The target is a CCCH zinc finger protein from Lamiales, or possibly one domain of it: MLLQMNGNKEFDVPSLTLKESSGLELTHDDFHDLLDEALYESDDFRMYGYKVTRCPRRYRHNWMSCPFMHFGEKARRRDPRLYNYVGILCPDHKDGMCLRGDSCVFAHGAFEHWLHPDKYRTRMCNARAFCSRRVCFFAHSVQELRQETCYPWY

The starting minibinder is: MEKRYKVRFEIDVYESEDFDEDEEPIASPVLEGEVTESELEKIKDLLERYPGVEVLYFDENLDENTVTIEILFFEPKEGNIVEELKKLLGLQ

A model of the two together, with the target as the first chain:
Amino acid sequence: MLLQMNGNKEFDVPSLTLKESSGLELTHDDFHDLLDEALYESDDFRMYGYKVTRCPRRYRHNWMSCPFMHFGEKARRRDPRLYNYVGILCPDHKDGMCLRGDSCVFAHGAFEHWLHPDKYRTRMCNARAFCSRRVCFFAHSVQELRQETCYPWY
Amino acid sequence: MEKRYKVRFEIDVYESEDFDEDEEPIASPVLEGEVTESELEKIKDLLERYPGVEVLYFDENLDENTVTIEILFFEPKEGNIVEELKKLLGLQ
Repeated sequence: MLLQMNGNKEFDVPSLTLKESSGLELTHDDFHDLLDEALYESDDFRMYGYKVTRCPRRYRHNWMSCPFMHFGEKARRRDPRLYNYVGILCPDHKDGMCLRGDSCVFAHGAFEHWLHPDKYRTRMCNARAFCSRRVCFFAHSVQELRQETCYPWY
Repeated sequence: MEKRYKVRFEIDVYESEDFDEDEEPIASPVLEGEVTESELEKIKDLLERYPGVEVLYFDENLDENTVTIEILFFEPKEGNIVEELKKLLGLQ
């Protein structure tokens, strides 16, 4: 199953034949949880898909447990490849509203900011290898450390 | 009888949205408790609307009725999500 992100890249979602066995049964919810787990491990998905890719689920579910975007939710991210915004937190966002909306050139909220390809894992995590966060914005080794983009006008 | 959940909140509190490069929160409380299903729904609504709150991860284990919620809290001028959650959990 392919998830459409933008015109340039699609993430493959594993297509699995789930086997039921005695003592362990997988429901539709369990299958989606397994798909979500695989997606969470991808740096490309975190930067370009997490709360960006429109949710393909057609049933009611907890949006806070879902890595996909739902219209109207606070965690919604604009696609950084389509909405030419920078990895700088919008000064007007912390007051709850930026009047520029989707046209704003600054990041809105922690997810737009720290998952931006210009910011993601450009800083070291204090917990290093002991970090247990499922979605961590920061690098856990120097090998994970990415170059931060500096904007000349900022 | 309403279904009950064991909940765990892992919260990192920052003075502002411009937390520094080494990700050093001013507090990192962990709150645990039990809530009913209706209380859990009230908590979800609170987290969605509360200024400065970003839910990083909301993990539901329906077989064990457990929920783990990872939160970033950028302390606004008014309110404190940690104190609100303590009240909802019956903590002080």

Every structure and outcome here is a computed prediction, untested by experiment.

The first round changes the binder by E21→Q, K44→W and E48→L. Its E21 forms a salt bridge with target R123, K44 rests against target N62 and M64, and E48 shares hydrogen bonds with target K74. Does the variant bind more tightly or more loosely than the starting design? More loosely, the prediction says, and no reliable pose emerges. Three charged side chains disappear together, so none can be singled out.

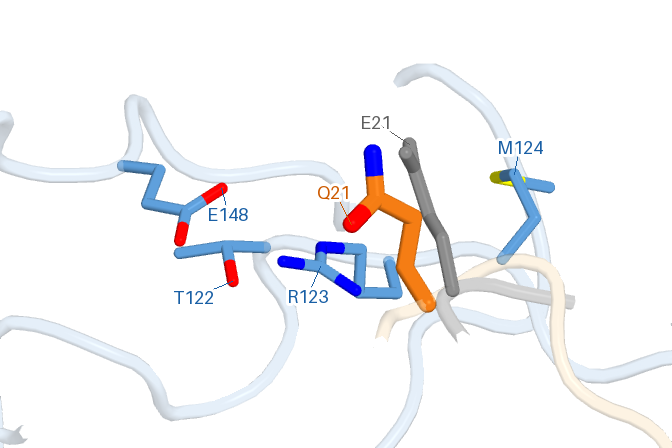
E21→Q is overlaid on the earlier pose near target R123 and M124, with the old side chain gray, the new one orange and target residues blue. Each close-up shows one of several predicted models, with close polar atoms joined by dashes; the text counts only contacts that most of the models share.

Binder E70, on a strand, lies against target R133. Would E70→K strengthen the grip? No, predicted binding stays roughly where it was, and we keep the starting design. The lysine puts a positive charge beside R133, but binder D59 gains a salt bridge with target R134, which may offset the repulsion.

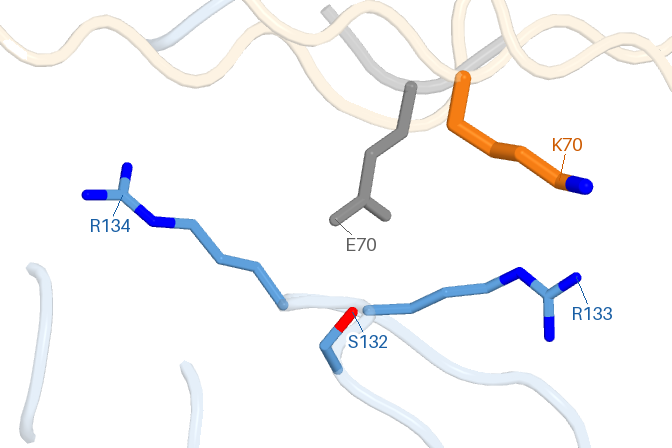
E70→K is shown with target S132, R133 and R134.

On the same strand, binder L72 touches target F137. After L72→R, does the binder hold on more or less avidly? Less avidly, the model suggests, and it cannot place the binder with confidence. A charged group is probably a poor substitute for leucine beside an aromatic ring.

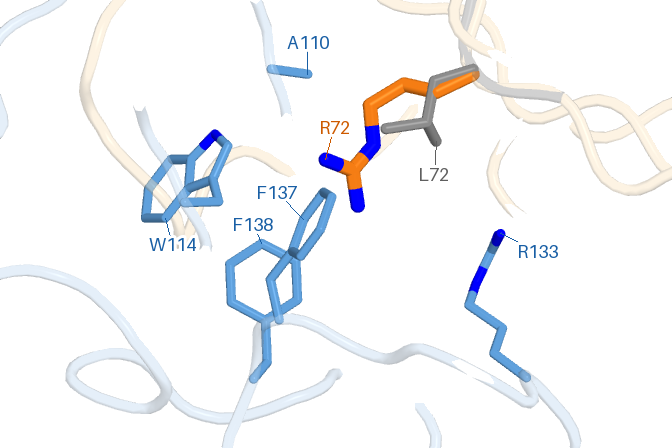
L72→R is overlaid on the earlier pose near target W114, R133, F137 and F138.

Binder E23 grazes target N126, E48 hydrogen-bonds to target K74, and F58 sits against target N62 and M64. How would binding shift with E23→D, E48→V and F58→M together? It is predicted to weaken, leaving no dependable pose. Losing the glutamate at 48 or the ring at 58 could matter, but this round cannot separate the three replacements.

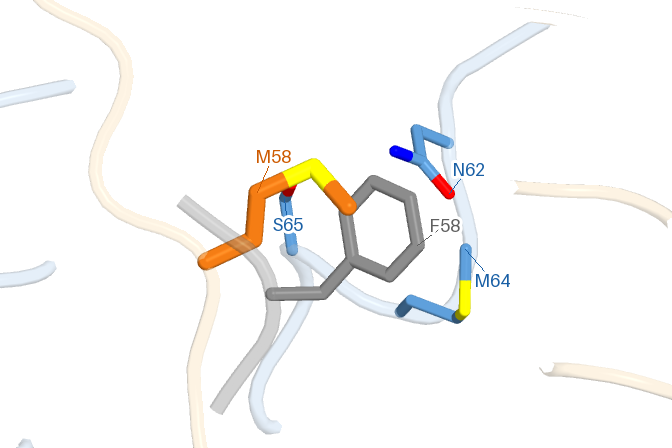
F58→M is shown with target N62, M64 and S65.

Now take E23→D alone, shortening that loop residue at the edge of target N126. Is binding tighter or looser? Neither: it is computed to be about the same, and the starting design stays. D23 makes no lasting contact, while binder E24 picks up a hydrogen bond to N126. The previous loss therefore probably involves E48→V, F58→M or both.

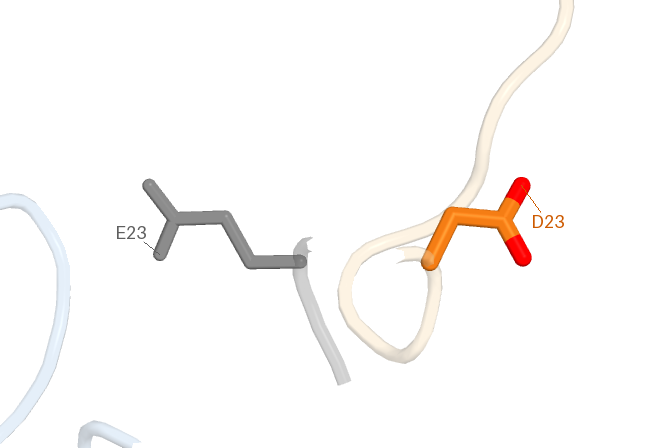
E23→D is shown with the old binder overlaid on the new pose and no target residue near enough to draw.

Binder K44 reaches from a helix to target N62 and M64. Would K44→M improve the hold? No, the predicted hold weakens, and the pose becomes uncertain. Methionine has a similar reach but no charge, so the lysine's polar tip may matter here.

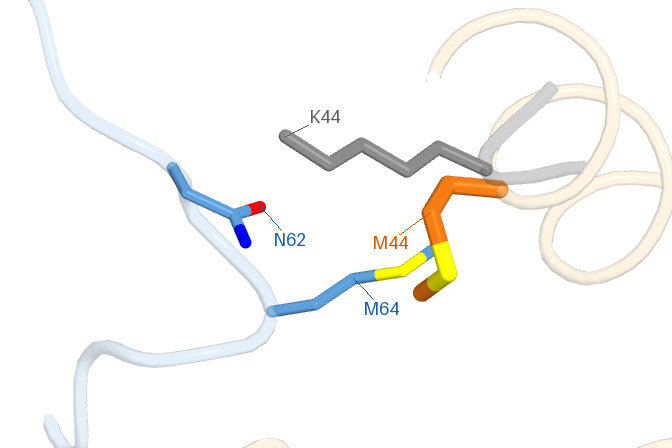
K44→M is overlaid on the earlier pose beside target N62 and M64.

Return to binder E21, the loop residue that forms a salt bridge with target R123. Does E21→P make binding more or less avid? Far more avid, according to the prediction, and this becomes the best design so far. Proline lies against target R123 and F138, and its backbone hydrogen-bonds to target N126. Binder F19 also gains target F137, and binder E70 forms a salt bridge with target R133. Proline restricts the backbone, so it may hold the loop in a shape that fits the aromatic surface, outweighing the lost charge pair.

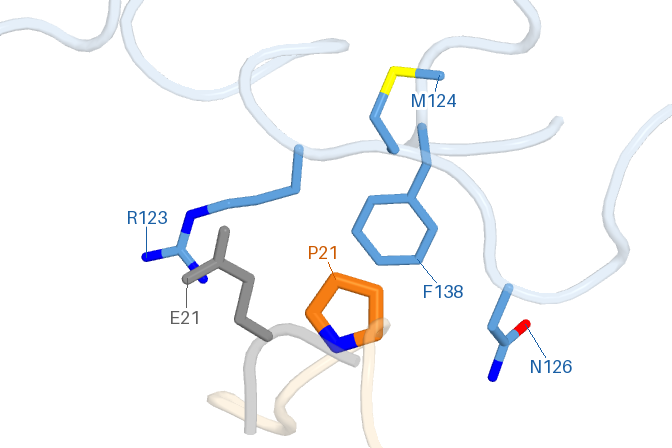
E21→P is shown with target R123, N126 and F138, the old binder overlaid on the new pose.

With P21 in place, binder E17 touches target L89, E48 meets target E73 and K74, and F58 contacts target M64 and S65. What happens to binding with E17→F, E48→R and F58→H? It is expected to fall sharply, and no convincing pose remains. Arginine at 48 could be repelled by K74, though either of the other replacements could also be responsible.

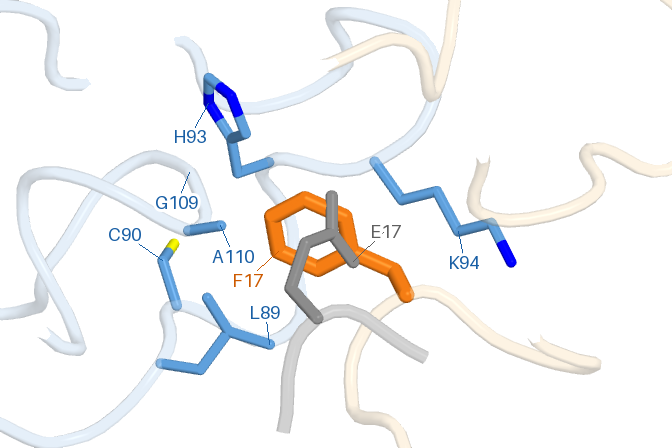
E17→F is overlaid on the earlier pose near target L89, H93 and A110.

Binder F19 nestles among target W114, F137 and F138. Does F19→K bind more tightly or more loosely than the best design so far? Much more loosely in the model, which finds no trustworthy placement. These aromatic residues likely favor another ring over a flexible, charged chain that is costly to remove from water.

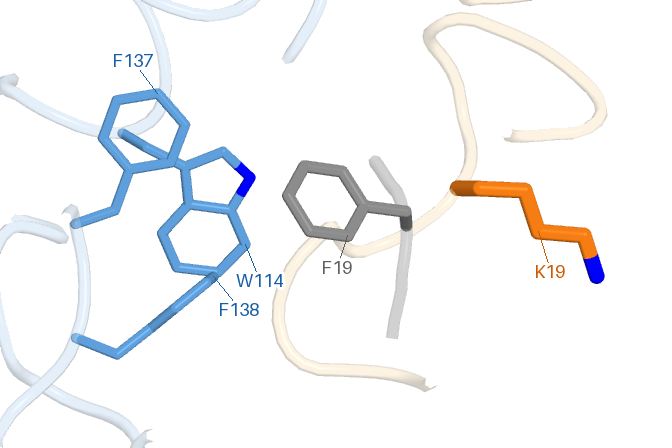
F19→K is shown with target W114, F137 and F138.

Binder Y57, on a strand, only brushes target R133 and R134. Would Y57→E strengthen the grip? Yes, the predicted grip strengthens, and we carry E57 forward alongside P21. The glutamate lies along R134, forms a salt bridge with it and hydrogen-bonds to its backbone. A negative charge seems to make better use of this basic patch than the loosely engaged ring does.

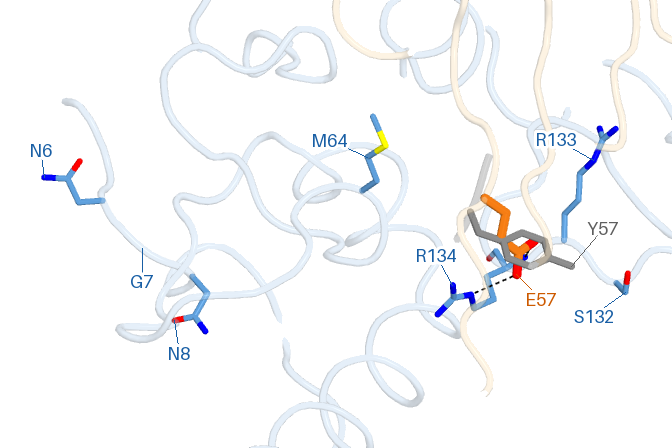
Y57→E is shown with target S132, R133 and R134.

Binder E54 fits against target G109, A110 and F111, with a hydrogen bond to the A110 backbone. After E54→R, is binding more or less avid? Far less, by this prediction, and the pose is no longer clear. Arginine may be too long for the space, and it cannot accept a backbone hydrogen bond as glutamate can.

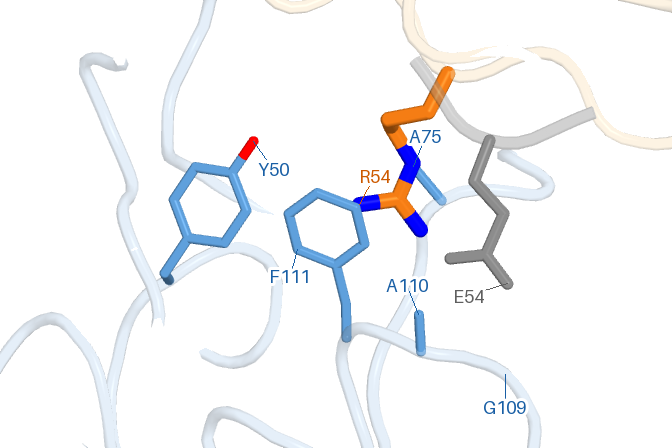
E54→R is shown with target G109, A110 and F111.

Binder P21 touches target R123, F138 and N126. How would P21→F shift binding? The model expects it to weaken. Phenylalanine settles against target A110 and W114 instead, while binder F19 loses target W114 and F137. The loop appears to rearrange, suggesting that proline contributes shape as well as a nonpolar surface.

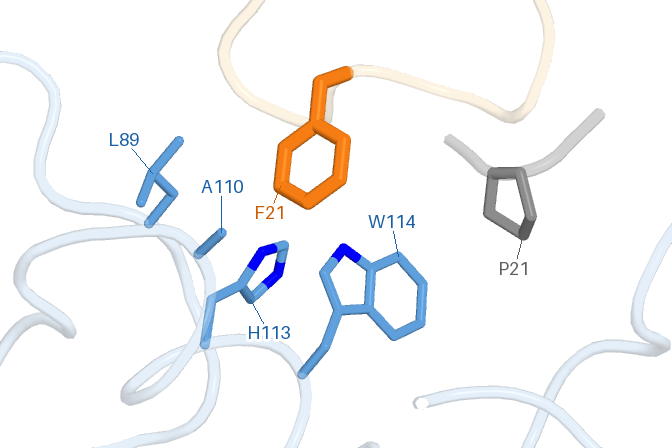
P21→F is shown with target A110, H113 and W114, the old binder overlaid on the new pose.

In the best design so far, binder K44 leans on target M64. Does K44→F give tighter or looser binding? Predicted binding is much looser. The ring still touches M64, but binder E54 and F58 lose their hydrogen bonds to target A110 and S65, respectively. Every hydrophobic replacement tried at 44 accompanies a loss, so lysine's polarity may be useful, though the contacts do not show how.

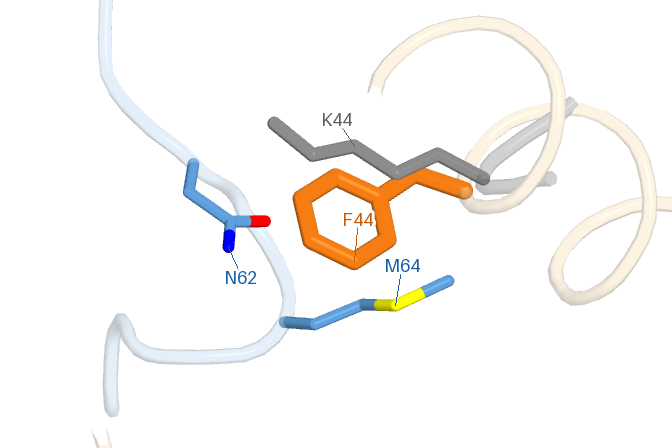
K44→F is shown with target N62 and M64.

Binder E54 meets target G109, A110 and F111, D63 has no stable partner on the target, and the K77 backbone hydrogen-bonds to target D95. Would E54→N, D63→E and K77→G together tighten the hold? Yes, the computed hold improves, and all three join the best design so far. N54 only skims A110 and F111, and neither E63 nor G77 keeps a contact. Elsewhere, binder P21 gains target W114 and E70 settles against target R133, while several other contacts vanish. These changes do not clearly explain the gain, and no single replacement can take the credit.

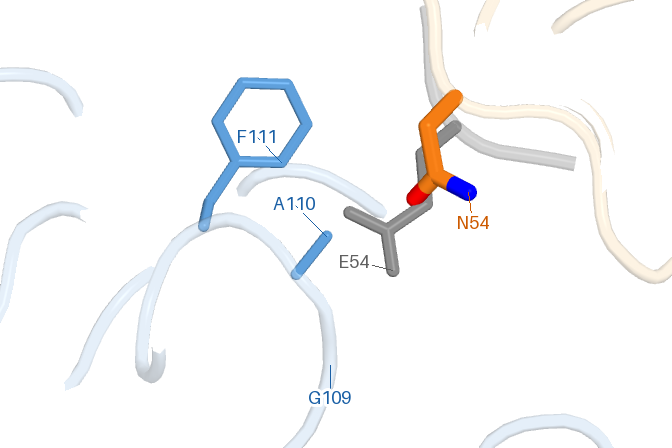
E54→N is shown with target G109, A110 and F111.

Binder L47, in the helix, hydrogen-bonds to target K74 through its backbone. Does L47→R leave binding more or less avid? Much less avid, the model indicates, with no settled pose. Arginine could in principle make the same backbone bond, so the cause may be positive charge near K74, or the loss of a leucine that helps seat the helix.

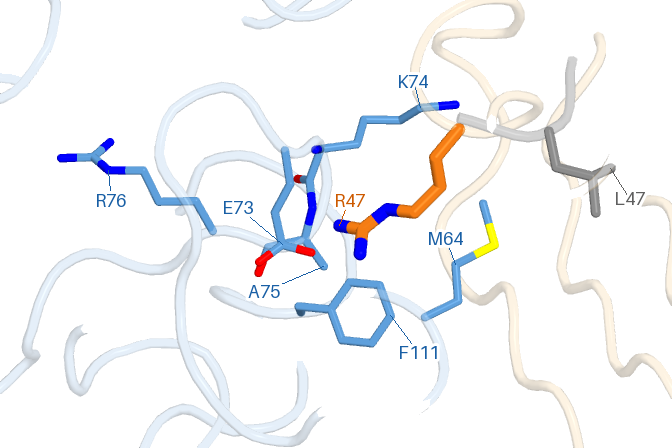
L47→R is overlaid on the earlier pose near target M64, K74 and R76.

Just past the helix, binder Y50 also offers its backbone to target K74. How would binding respond to Y50→W? It is predicted to drop steeply. The hydrogen bond survives, but binder E57 and E70 no longer lie against target R133. The larger ring may nudge the binder out of position, although the local contact does not explain so large a loss.

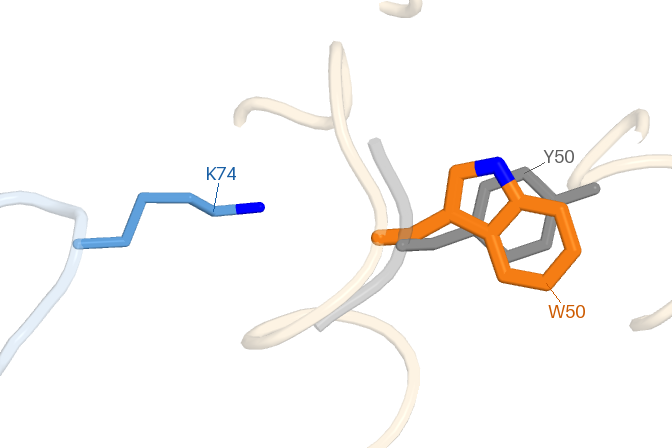
Y50→W is shown with target K74.

Binder D22 lightly touches target R123 and M124, Y50 has its backbone bond to target K74, and F74 grazes target A110. With D22→E, Y50→F and F74→Y, is binding tighter or looser? Far looser, as modelled. E22 rests against R123, F50 keeps the backbone bond, and Y74 brushes target A110 and W114, while binder L56 loses target F111. Both variants that replace binder Y50 fare poorly, hinting that tyrosine itself matters, but this round does not isolate it.

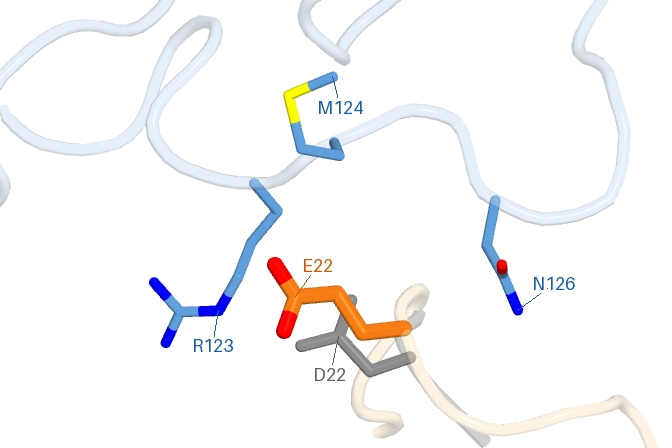
D22→E is shown with target R123, M124 and N126.

Binder L56 sits among target F111, R133 and F137. Would L56→W strengthen the grip? No, the predicted grip weakens. Tryptophan keeps those partners, adds target C136 and F138, and hydrogen-bonds to the backbone of target V135. Yet binder E57 no longer lies against R133, and binder F58 loses its bond to target S65. The bulky ring probably gains its contacts by displacing the rest of the strand.

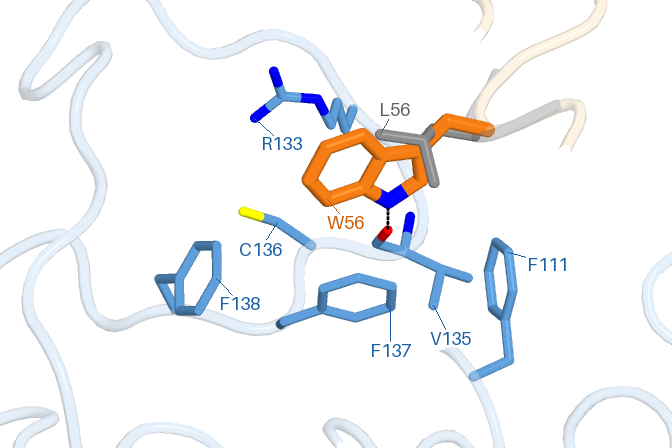
L56→W is shown with target F111, R133, V135, F137 and F138.

The best design overall carries E21→P, E54→N, Y57→E, D63→E and K77→G. It is predicted to bind far better than the starting design, with a confidently modelled interface.

Its sequence is: MEKRYKVRFEIDVYESEDFDPDEEPIASPVLEGEVTESELEKIKDLLERYPGVNVLEFDENLEENTVTIEILFFEPGEGNIVEELKKLLGLQ

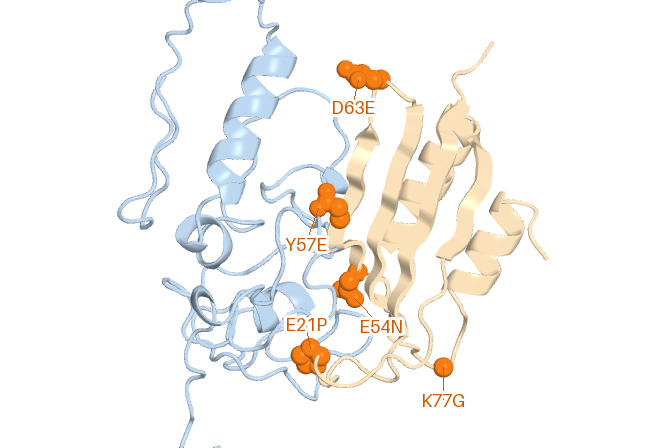
The final complex shows the target in pale blue and the binder in pale orange, with side chains that differ from the start as orange spheres.

What, then, does this target want? On its aromatic surface, the predictions favor well-fitted nonpolar side chains: binder F19 against target W114, P21 against target W114, R123 and F138, and L56 against target F111 and F137. Leucine is also preferred to arginine at binder 72. Beside target R133 and R134 they favor acidic residues, most clearly binder E57. Binder E70 adds a salt bridge, though lysine there is tolerated in the starting design.

Target K74 is held by the backbones of binder L47, E48, Y50 and V53, and the predictions favor keeping the leucine and tyrosine even though their bonds come from the main chain. Around target N62 and M64, the favored design retains binder K44, V55 and F58. The support for E48, F58 and N54 comes only from combined replacements.

The predictions disfavor positive charge at binder 19, 47, 54 and 72, hydrophobic replacements at 44, and bulkier rings at 21, 50 and 56. A side chain that touches more of the target can still lower predicted binding, so judge it also by what happens to its neighbors.